Biochemist: The target is a thioesterase superfamily protein from an unclassified Bosea.

Target sequence: MTCSIDPSERDATERVLSREPFIVRRCARWAECDPAGVVHTGRFGDYALSATDLFRAHVIGRDWHRRNSSAGFGSPAKAISLVFHSPLWPGDQFDIAVFVGEIRVRSMDLLLSATRSDDGRAIFRGRLSSICVTAEDRTVAMPWPDDYRERYRSYARHVPVPADLQQMGP

Starting binder: SWNDDPGKPIVRLRFPYALLEVAVTERKDGLVRILVTISRFENPDDTEPTVIDQRVVDLPDGPTILDIRNAGLDVLAEFEAEQ

Modelled complex:
């Protein structure tokens, strides 16, 4: 199964397939590949961040950036860890499933499993850690607002972390 | 600062035979100093790497996680070109 590269479909490069578990389907494009025809490893971080932005829109709401800022906080990425299992080539279609890992007072982990859409082969696994910071001074961490944290806990109760992702190290 | 565990990697990219790690080591005078560590494994299943290179890079203040990752990947590319 290969992705469409028709220009009229550019805006459909990512789409949500499922909300529990949260799964985003994406195509690897030529612009994302190096001269050898393989997706540049730097793109996997971009795929991960894009999927988690869509996940936040699902959990919090499509205006989550503005709502957080208006409420006095932000949630930048503080760390990213990826384990690469297999390459991607242009036209490959793949799915990124998102899970909630540990939720801490001022930070939390999202865990990701990227697999090929055609056969489920692992492409990468990831852990993205975010931190709650004041909007006024983004170098200052603060506790997550209770309602924000509870939305992630609610998802986690309905969508357990797969065993292979539970073993993601720091 | 919320990134106050100096030397702890905040970017870790594990390839079958290599590991790229990037840690923030210092924030001073409008600069962020990162340490980029390149390690090698003998086998894809190994958990214990051998460090084969380390480089220090200074970034302008306020880098995103992507800026830090990209700096690390640039170091890796430079290292590979030197081999």
């Amino acid at each position: 199964m290969t992705c469409s590269i028709d220009p009229s479909e550019r805006d459909a490069t990512e789409r949500v397939l499922s909300r529990e578990p949260f799964i985003v389907r994406r195509c690897a494009r030529w612009a994302e590949c190096d001269p050898a025809g393989v997706v540049h490893t730097g793109r996997f971080g971009d795929y991960a961040l894009s999927a988690t932005d869509l996940f936040r829109a699902h959990v919090i709401g499509r205006d989550w950036h503005r709502r957080n800022s208006s409420a006095g906080f932000g949630s930048p990425a503080k760390a990213i860890s990826l384990v690469f299992h297999s390459p991607l080539w242009p036209g490959d279609q793949f799915d990124i499933a998102v899970f909630v890992g540990e939720i801490r007072v001022r930070s939390m982990d999202l865990l990701l499993s990227a697999t090929r859409s055609d056969d489920g082969r692992a492409i990468f696994r990831g852990r993205l850690s975010s931190i709650c910071v004041t909007a006024e001074d983004r170098t200052v961490a603060m506790p997550w607002p209770d309602d924000y944290r509870e939305r992630y806990r609610s998802y986690a109760r309905h969508v357990p972390v797969p065993a292979d992702l539970q073993q993601m190290g720091p | 600062s919320w990134n106050d565990d100096p030397g702890k990697p905040i970017v870790r990219l594990r390839f079958p035979y290599a590991l790229l790690e990037v840690a923030v080591t210092e924030r001073k005078d409008g600069l962020v100093r990162i340490l980029v560590t390149i390690s090698r494994f003998e086998n894809p299943d190994d958990t214990e790497p051998t460090v084969i290179d380390q480089r220090v890079v200074d970034l302008p203040d306020g880098p995103t996680i992507l800026d830090i990752r990209n700096a690390g990947l640039d170091v890796l590319a430079e290292f590979e070109a030197e081999q």

Structural biologist: Every structure and outcome here comes from computation, with nothing measured in an assay.

Biochemist: The first candidate is L13K+L73S. Binder Leu13 rests against target Leu82 and Phe84, while Leu73 grazes target Thr41 and Gly42. What happens?

Structural biologist: Predicted affinity decreases sharply. The binder sits differently, and neither new residue holds a contact. Losing hydrophobic packing is the likely cause.

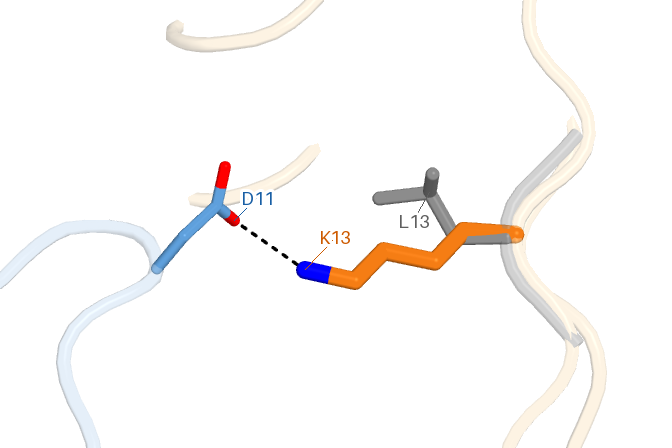
L13K near target Asp11, with the old binder overlaid on the new pose; old side chains are gray, new ones orange and target residues blue. The close-ups each come from a single predicted structure, whose polar contacts are dashed; only those that persist from model to model count as bonds in the text.

Biochemist: And R12P+R69D? Binder Arg12 pairs its strand backbone with target Ile80 and Leu82; helical Arg69 forms a salt bridge with target Asp46.

Structural biologist: This is a poorer predicted binder. In a changed pose, Pro12 has no stable contact, and Asp69 meets target Leu49 and Ala77. Proline lacks an amide hydrogen for strand pairing, and aspartate may repel target Asp46.

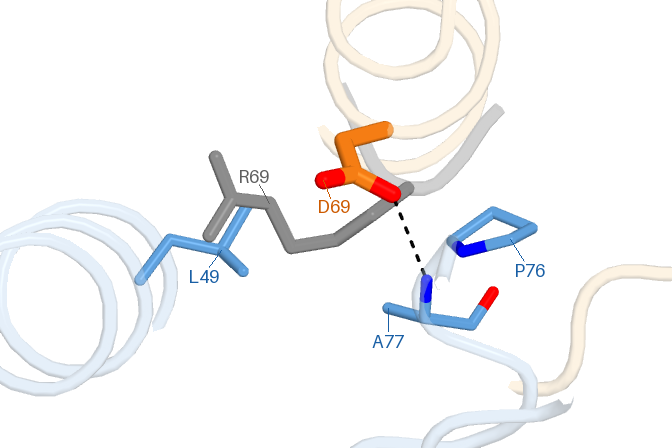
R69D with target Leu49, Pro76 and Ala77, the old binder overlaid on the new pose.

Biochemist: What about P9N+I10V, in the binder's first strand? Pro9 has no lasting contact; Ile10 touches target Ala79 and pairs with target Ile80.

Structural biologist: It is predicted to improve binding and becomes the parent sequence. The pose shifts, and both new residues hydrogen-bond to target Lys78's backbone, with Val10 keeping the earlier pairing. Binder Asp4 gains a salt bridge to target Arg106, though binder Trp2 loses some contacts. Extended strand pairing may explain the gain.

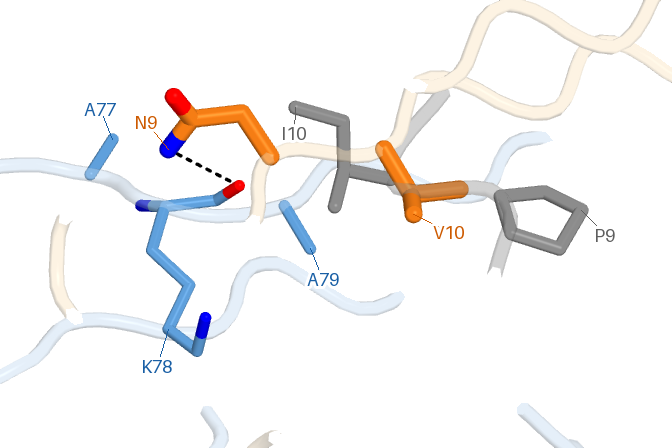
P9N+I10V with target Ala77, Lys78 and Ala79.

Biochemist: Next is F41Y+R69L. Binder loop residue Phe41 makes no consistent contact, while Arg69 engages target Gly42 and Asp46.

Structural biologist: Predicted affinity increases, making this the parent sequence. Tyr41 stays off the interface, Leu69 brushes target Gly42 and Gly45, and binder Leu66 now packs against that same Gly45. This glycine-lined helix may prefer a nonpolar neighbor, although neither substitution is tested alone.

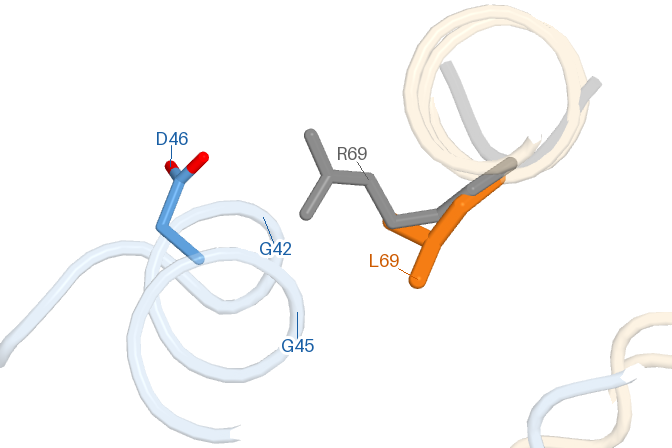
R69L with target Gly42, Gly45 and Asp46.

Biochemist: How does N3R+R12M fare? Binder loop residue Asn3 skims target Lys78, Arg104, Ser107 and Ile131. Arg12, besides pairing, contacts target Ser81 and Pro170.

Structural biologist: Predicted affinity is essentially unchanged, so the parent stays. Arg3 lies against target Arg104 despite their like charges. Met12 keeps the backbone bonds, which probably matter more than its side chain.

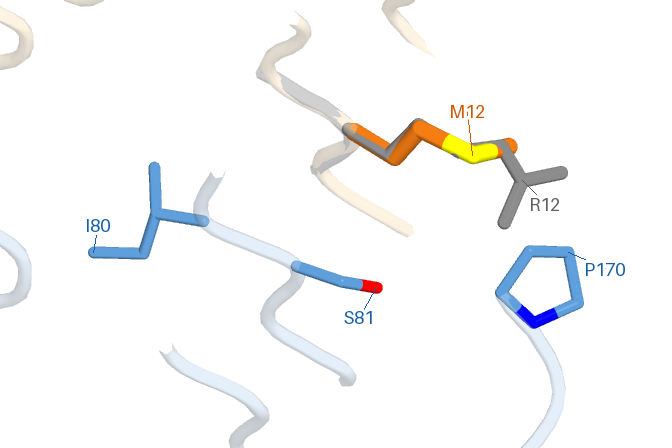
R12M with target Ile80, Ser81 and Pro170.

Biochemist: And N3D+D4E? Binder Asn3 has only those light contacts, and Asp4 leans on target Arg106.

Structural biologist: It is a comparable predicted binder and isn't kept. Asp3 hydrogen-bonds to target Val105, Arg106 and Ser107, while Glu4 only grazes the target. The new bonds may merely repay the cost of shedding water.

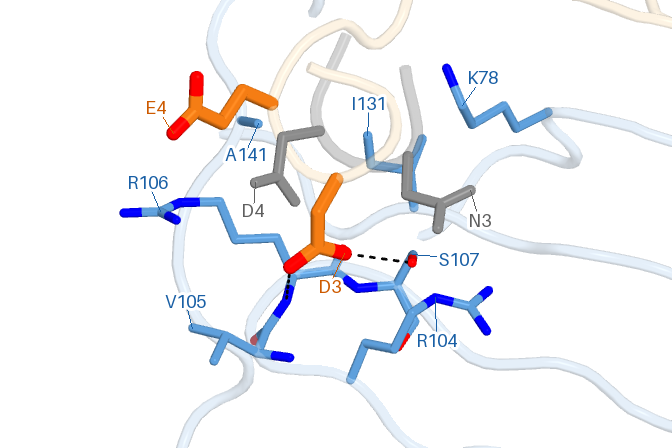
N3D+D4E with target residues including Arg104, Val105, Arg106 and Ser107.

Biochemist: In W2F+K8R, both original loop residues bond through their backbones to target Lys78, and Trp2 also packs against it.

Structural biologist: Predicted binding holds level, leaving the parent in place. Both bonds survive while the packing goes, suggesting that the larger ring is dispensable.

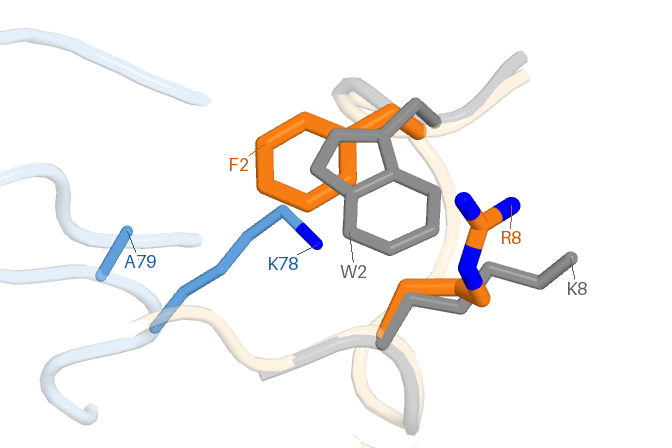
W2F+K8R with target Lys78 and Ala79.

Biochemist: What of N3H+L13G, changing the binder's lightly engaged Asn3 and the leucine against target Leu82 and Phe84?

Structural biologist: It is predicted to impair binding severely. His3 contacts target Arg104, but Gly13 hardly reaches the leucine's partners. Glycine probably leaves a hydrophobic gap and loosens the strand.

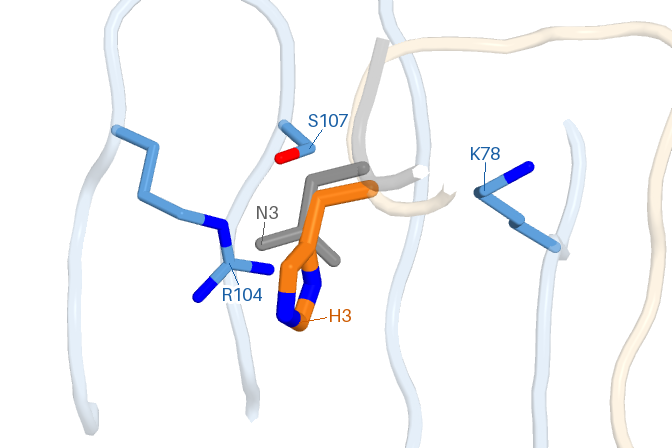
N3H with target Lys78, Arg104 and Ser107.

Biochemist: Then N3S+N9Q? Binder Asn3 skims the surface, while Asn9 hydrogen-bonds to target Lys78's backbone.

Structural biologist: Predicted affinity is similar, and the parent remains. Gln9 loses that bond, Ser3 gains a backbone bond to target Lys78, and neighboring loop contacts rearrange. The changes may cancel.

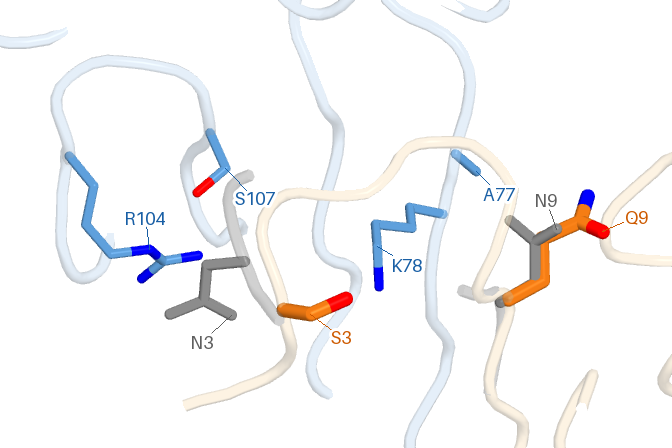
N3S+N9Q with target Ala77, Lys78, Arg104 and Ser107.

Biochemist: K8R+N9Q replaces two binder residues that hydrogen-bond to target Lys78. What follows?

Structural biologist: No real change in predicted binding, so no new parent. Arg8 retains its backbone bond and Gln9 touches only lightly, so Asn9's bond appears nonessential.

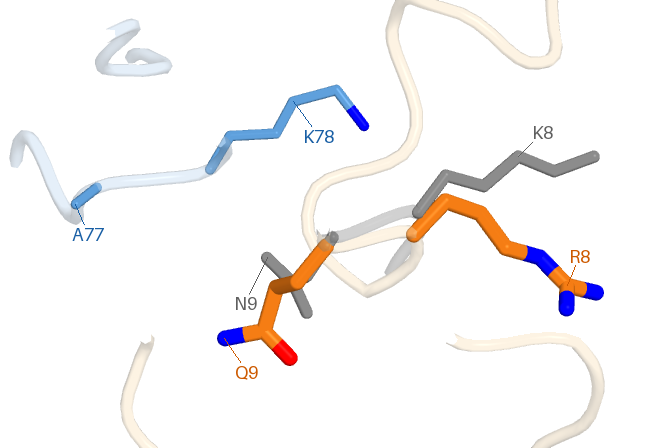
K8R+N9Q with target Ala77 and Lys78.

Biochemist: And D4V+L13A? Binder Asp4 meets target Arg106, and Leu13 covers target Leu82 and Phe84.

Structural biologist: This is a much poorer predicted binder. Val4 disengages, other loop contacts disappear, and Ala13 scarcely reaches the hydrophobic pair. Every candidate replacing Leu13 suffers heavily, which points to its nonpolar bulk, though each carries a second substitution.

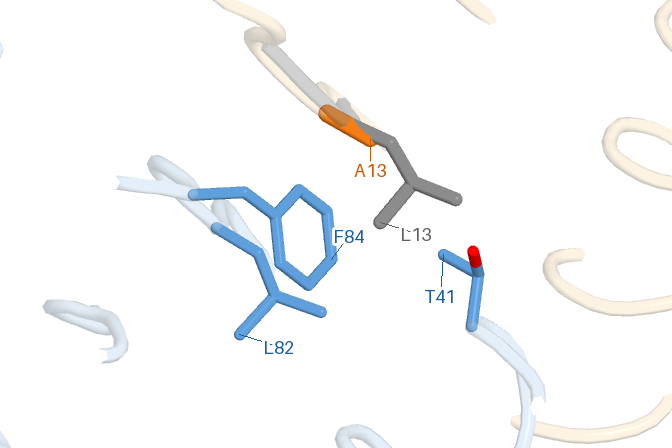
L13A with target Thr41, Leu82 and Phe84.

Biochemist: What does D4A+L73Q do? Binder Asp4 contacts target Arg106, and in this parent helical Leu73 rests on target Thr41.

Structural biologist: Predicted affinity decreases. Gln73 hydrogen-bonds to target Thr41 and Gly42, but Ala4 loses contact, and binder Trp2 and Asp5 lose their bonds to target Lys78. Either loop disruption or burying a polar group could be responsible.

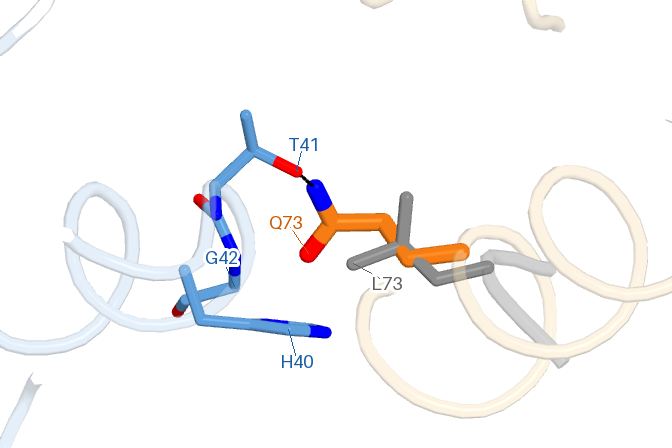
L73Q with target His40, Thr41 and Gly42.

Biochemist: How about V22A+N43H? Neither Val22, in the binder's second strand, nor its loop residue Asn43 holds a target contact.

Structural biologist: Predicted binding stays about the same, and the parent stands. Neither replacement engages the target, which presumably explains it.

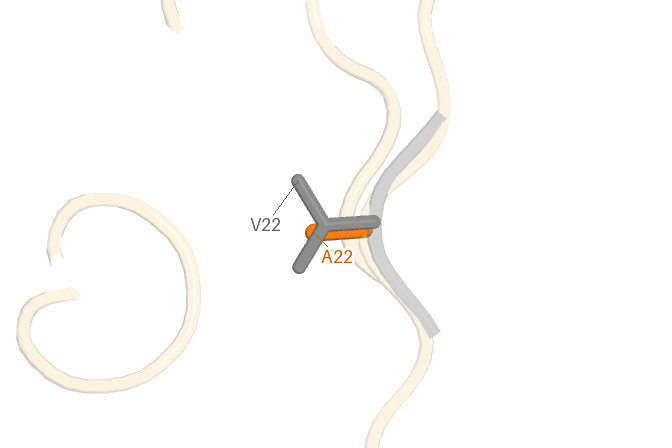
V22A, with no target residue near enough to draw.

Biochemist: Next, N3S+F15V. Binder Asn3 makes glancing contacts; strand residue Phe15 lies against target Thr41 and Phe84.

Structural biologist: There is a large decrease in predicted affinity. Ser3 grazes target Lys78, and Val15 keeps target Phe84 but loses Thr41. Since N3S was tolerated earlier, the likelier cause is valine failing to span both partners.

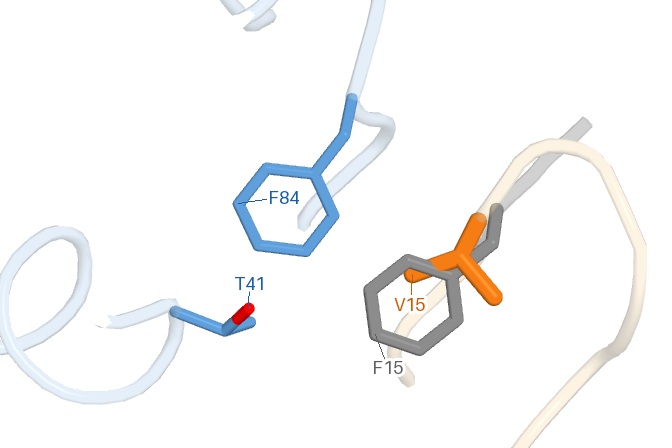
F15V with target Thr41 and Phe84.

Biochemist: And D4E+L69M? Binder Asp4 touches target Arg106, while Leu69 brushes target Gly42 and Gly45.

Structural biologist: It is an equivalent predicted binder and isn't carried forward. Glu4 forms a salt bridge with target Arg106. Met69 packs against target Gly45 and Ile80, while binder Ile65 loses the latter, so packing may simply be redistributed.

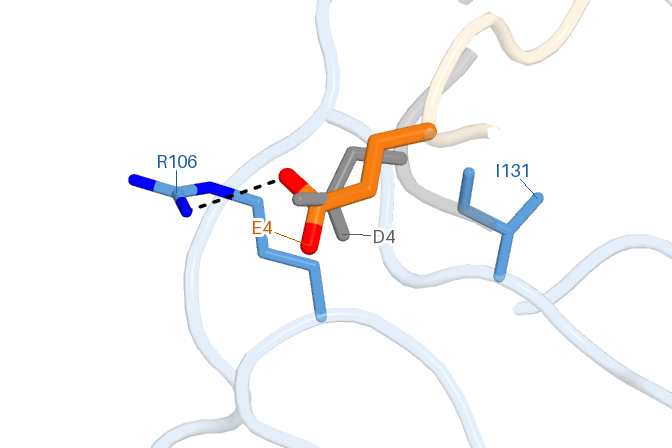
D4E with target Arg106 and Ile131.

Biochemist: What about L69Q+N70L? Both original binder helix residues lightly touch target Gly42.

Structural biologist: The pair is predicted to impair binding greatly. Both replacements make only glancing contacts, and binder Leu66 loses target Gly45 and Leu49. The helix may sit less snugly, though either substitution could be to blame.

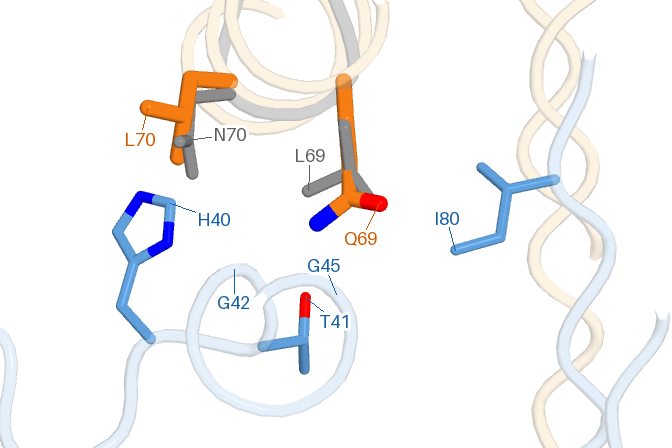
L69Q+N70L with target His40, Thr41, Gly42, Gly45 and Ile80.

Biochemist: And W2F+N9Q, where binder Trp2 and Asn9 both hydrogen-bond to target Lys78?

Structural biologist: Predicted affinity hardly moves, so the parent is retained. Phe2 preserves its backbone bond and Gln9 just grazes that lysine, again suggesting tolerant positions.

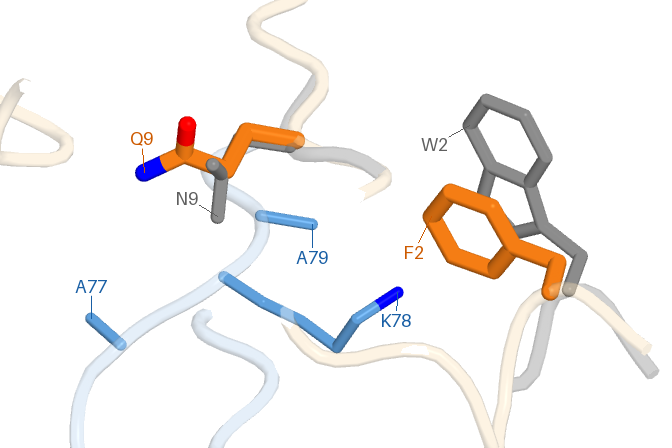
W2F+N9Q with target Ala77, Lys78 and Ala79.

Biochemist: What happens with V10P+R12E? Binder Val10 pairs with target Lys78 and Ile80, and Arg12 with target Ile80 and Leu82.

Structural biologist: It is a far poorer predicted binder. It cannot be placed reliably, so new contacts offer no explanation. Proline plausibly interrupts strand pairing, though the charge reversal may contribute.

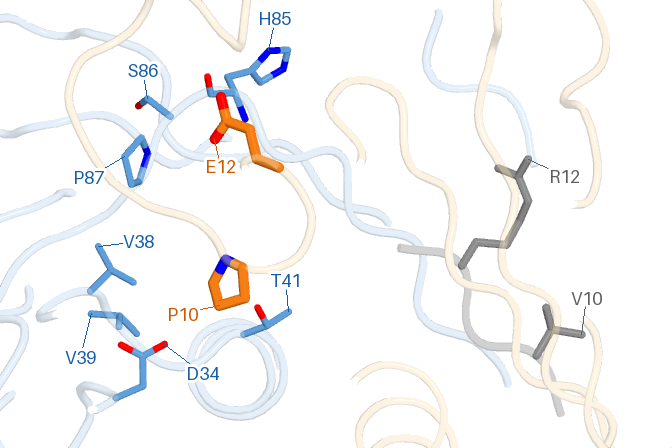
V10P+R12E overlaid on the earlier design's pose, with target residues including Asp34, Thr41 and His85.

Biochemist: Which design is best overall?

Structural biologist: The one carrying P9N+I10V+F41Y+R69L, a far better predicted binder than the start, with a confidently modelled interface.

Final binder: SWNDDPGKNVVRLRFPYALLEVAVTERKDGLVRILVTISRYENPDDTEPTVIDQRVVDLPDGPTILDILNAGLDVLAEFEAEQ

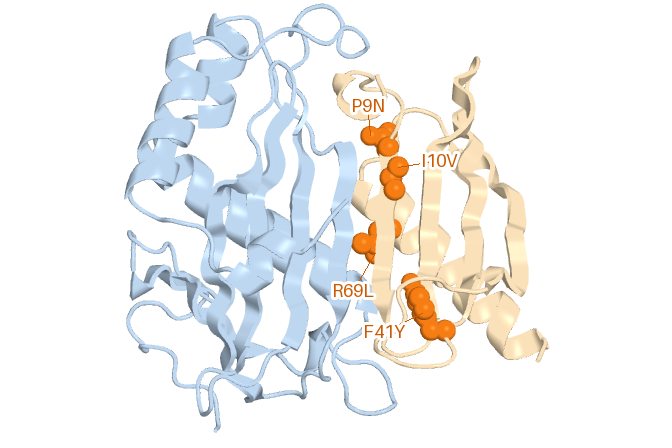
The final complex, target pale blue and binder pale orange, with side chains differing from the start as orange spheres.

Biochemist: So what does this target want?

Structural biologist: The predictions favor a binder strand whose positions 10, 12 and 14 pair backbones with target Lys78, Ile80, Leu82 and Phe84. They favor bulky hydrophobic side chains alongside: Leu13 against target Leu82 and Phe84, and Phe15 spanning target Thr41 and Phe84.

On the binder helix, they favor a nonpolar face of Ile65, Leu66, Leu73 and leucine or methionine at 69. Binder Pro6 covers a patch around target Ile131, while binder positions 2, 3, 8 and 9 tolerate some variety. An acidic residue at 4 appears to suit target Arg106.

Although inferred from paired substitutions, the things to avoid are proline at binder position 10 or 12, small or charged residues at 13, a smaller side chain at 15, and helix changes that cost Leu66 its packing.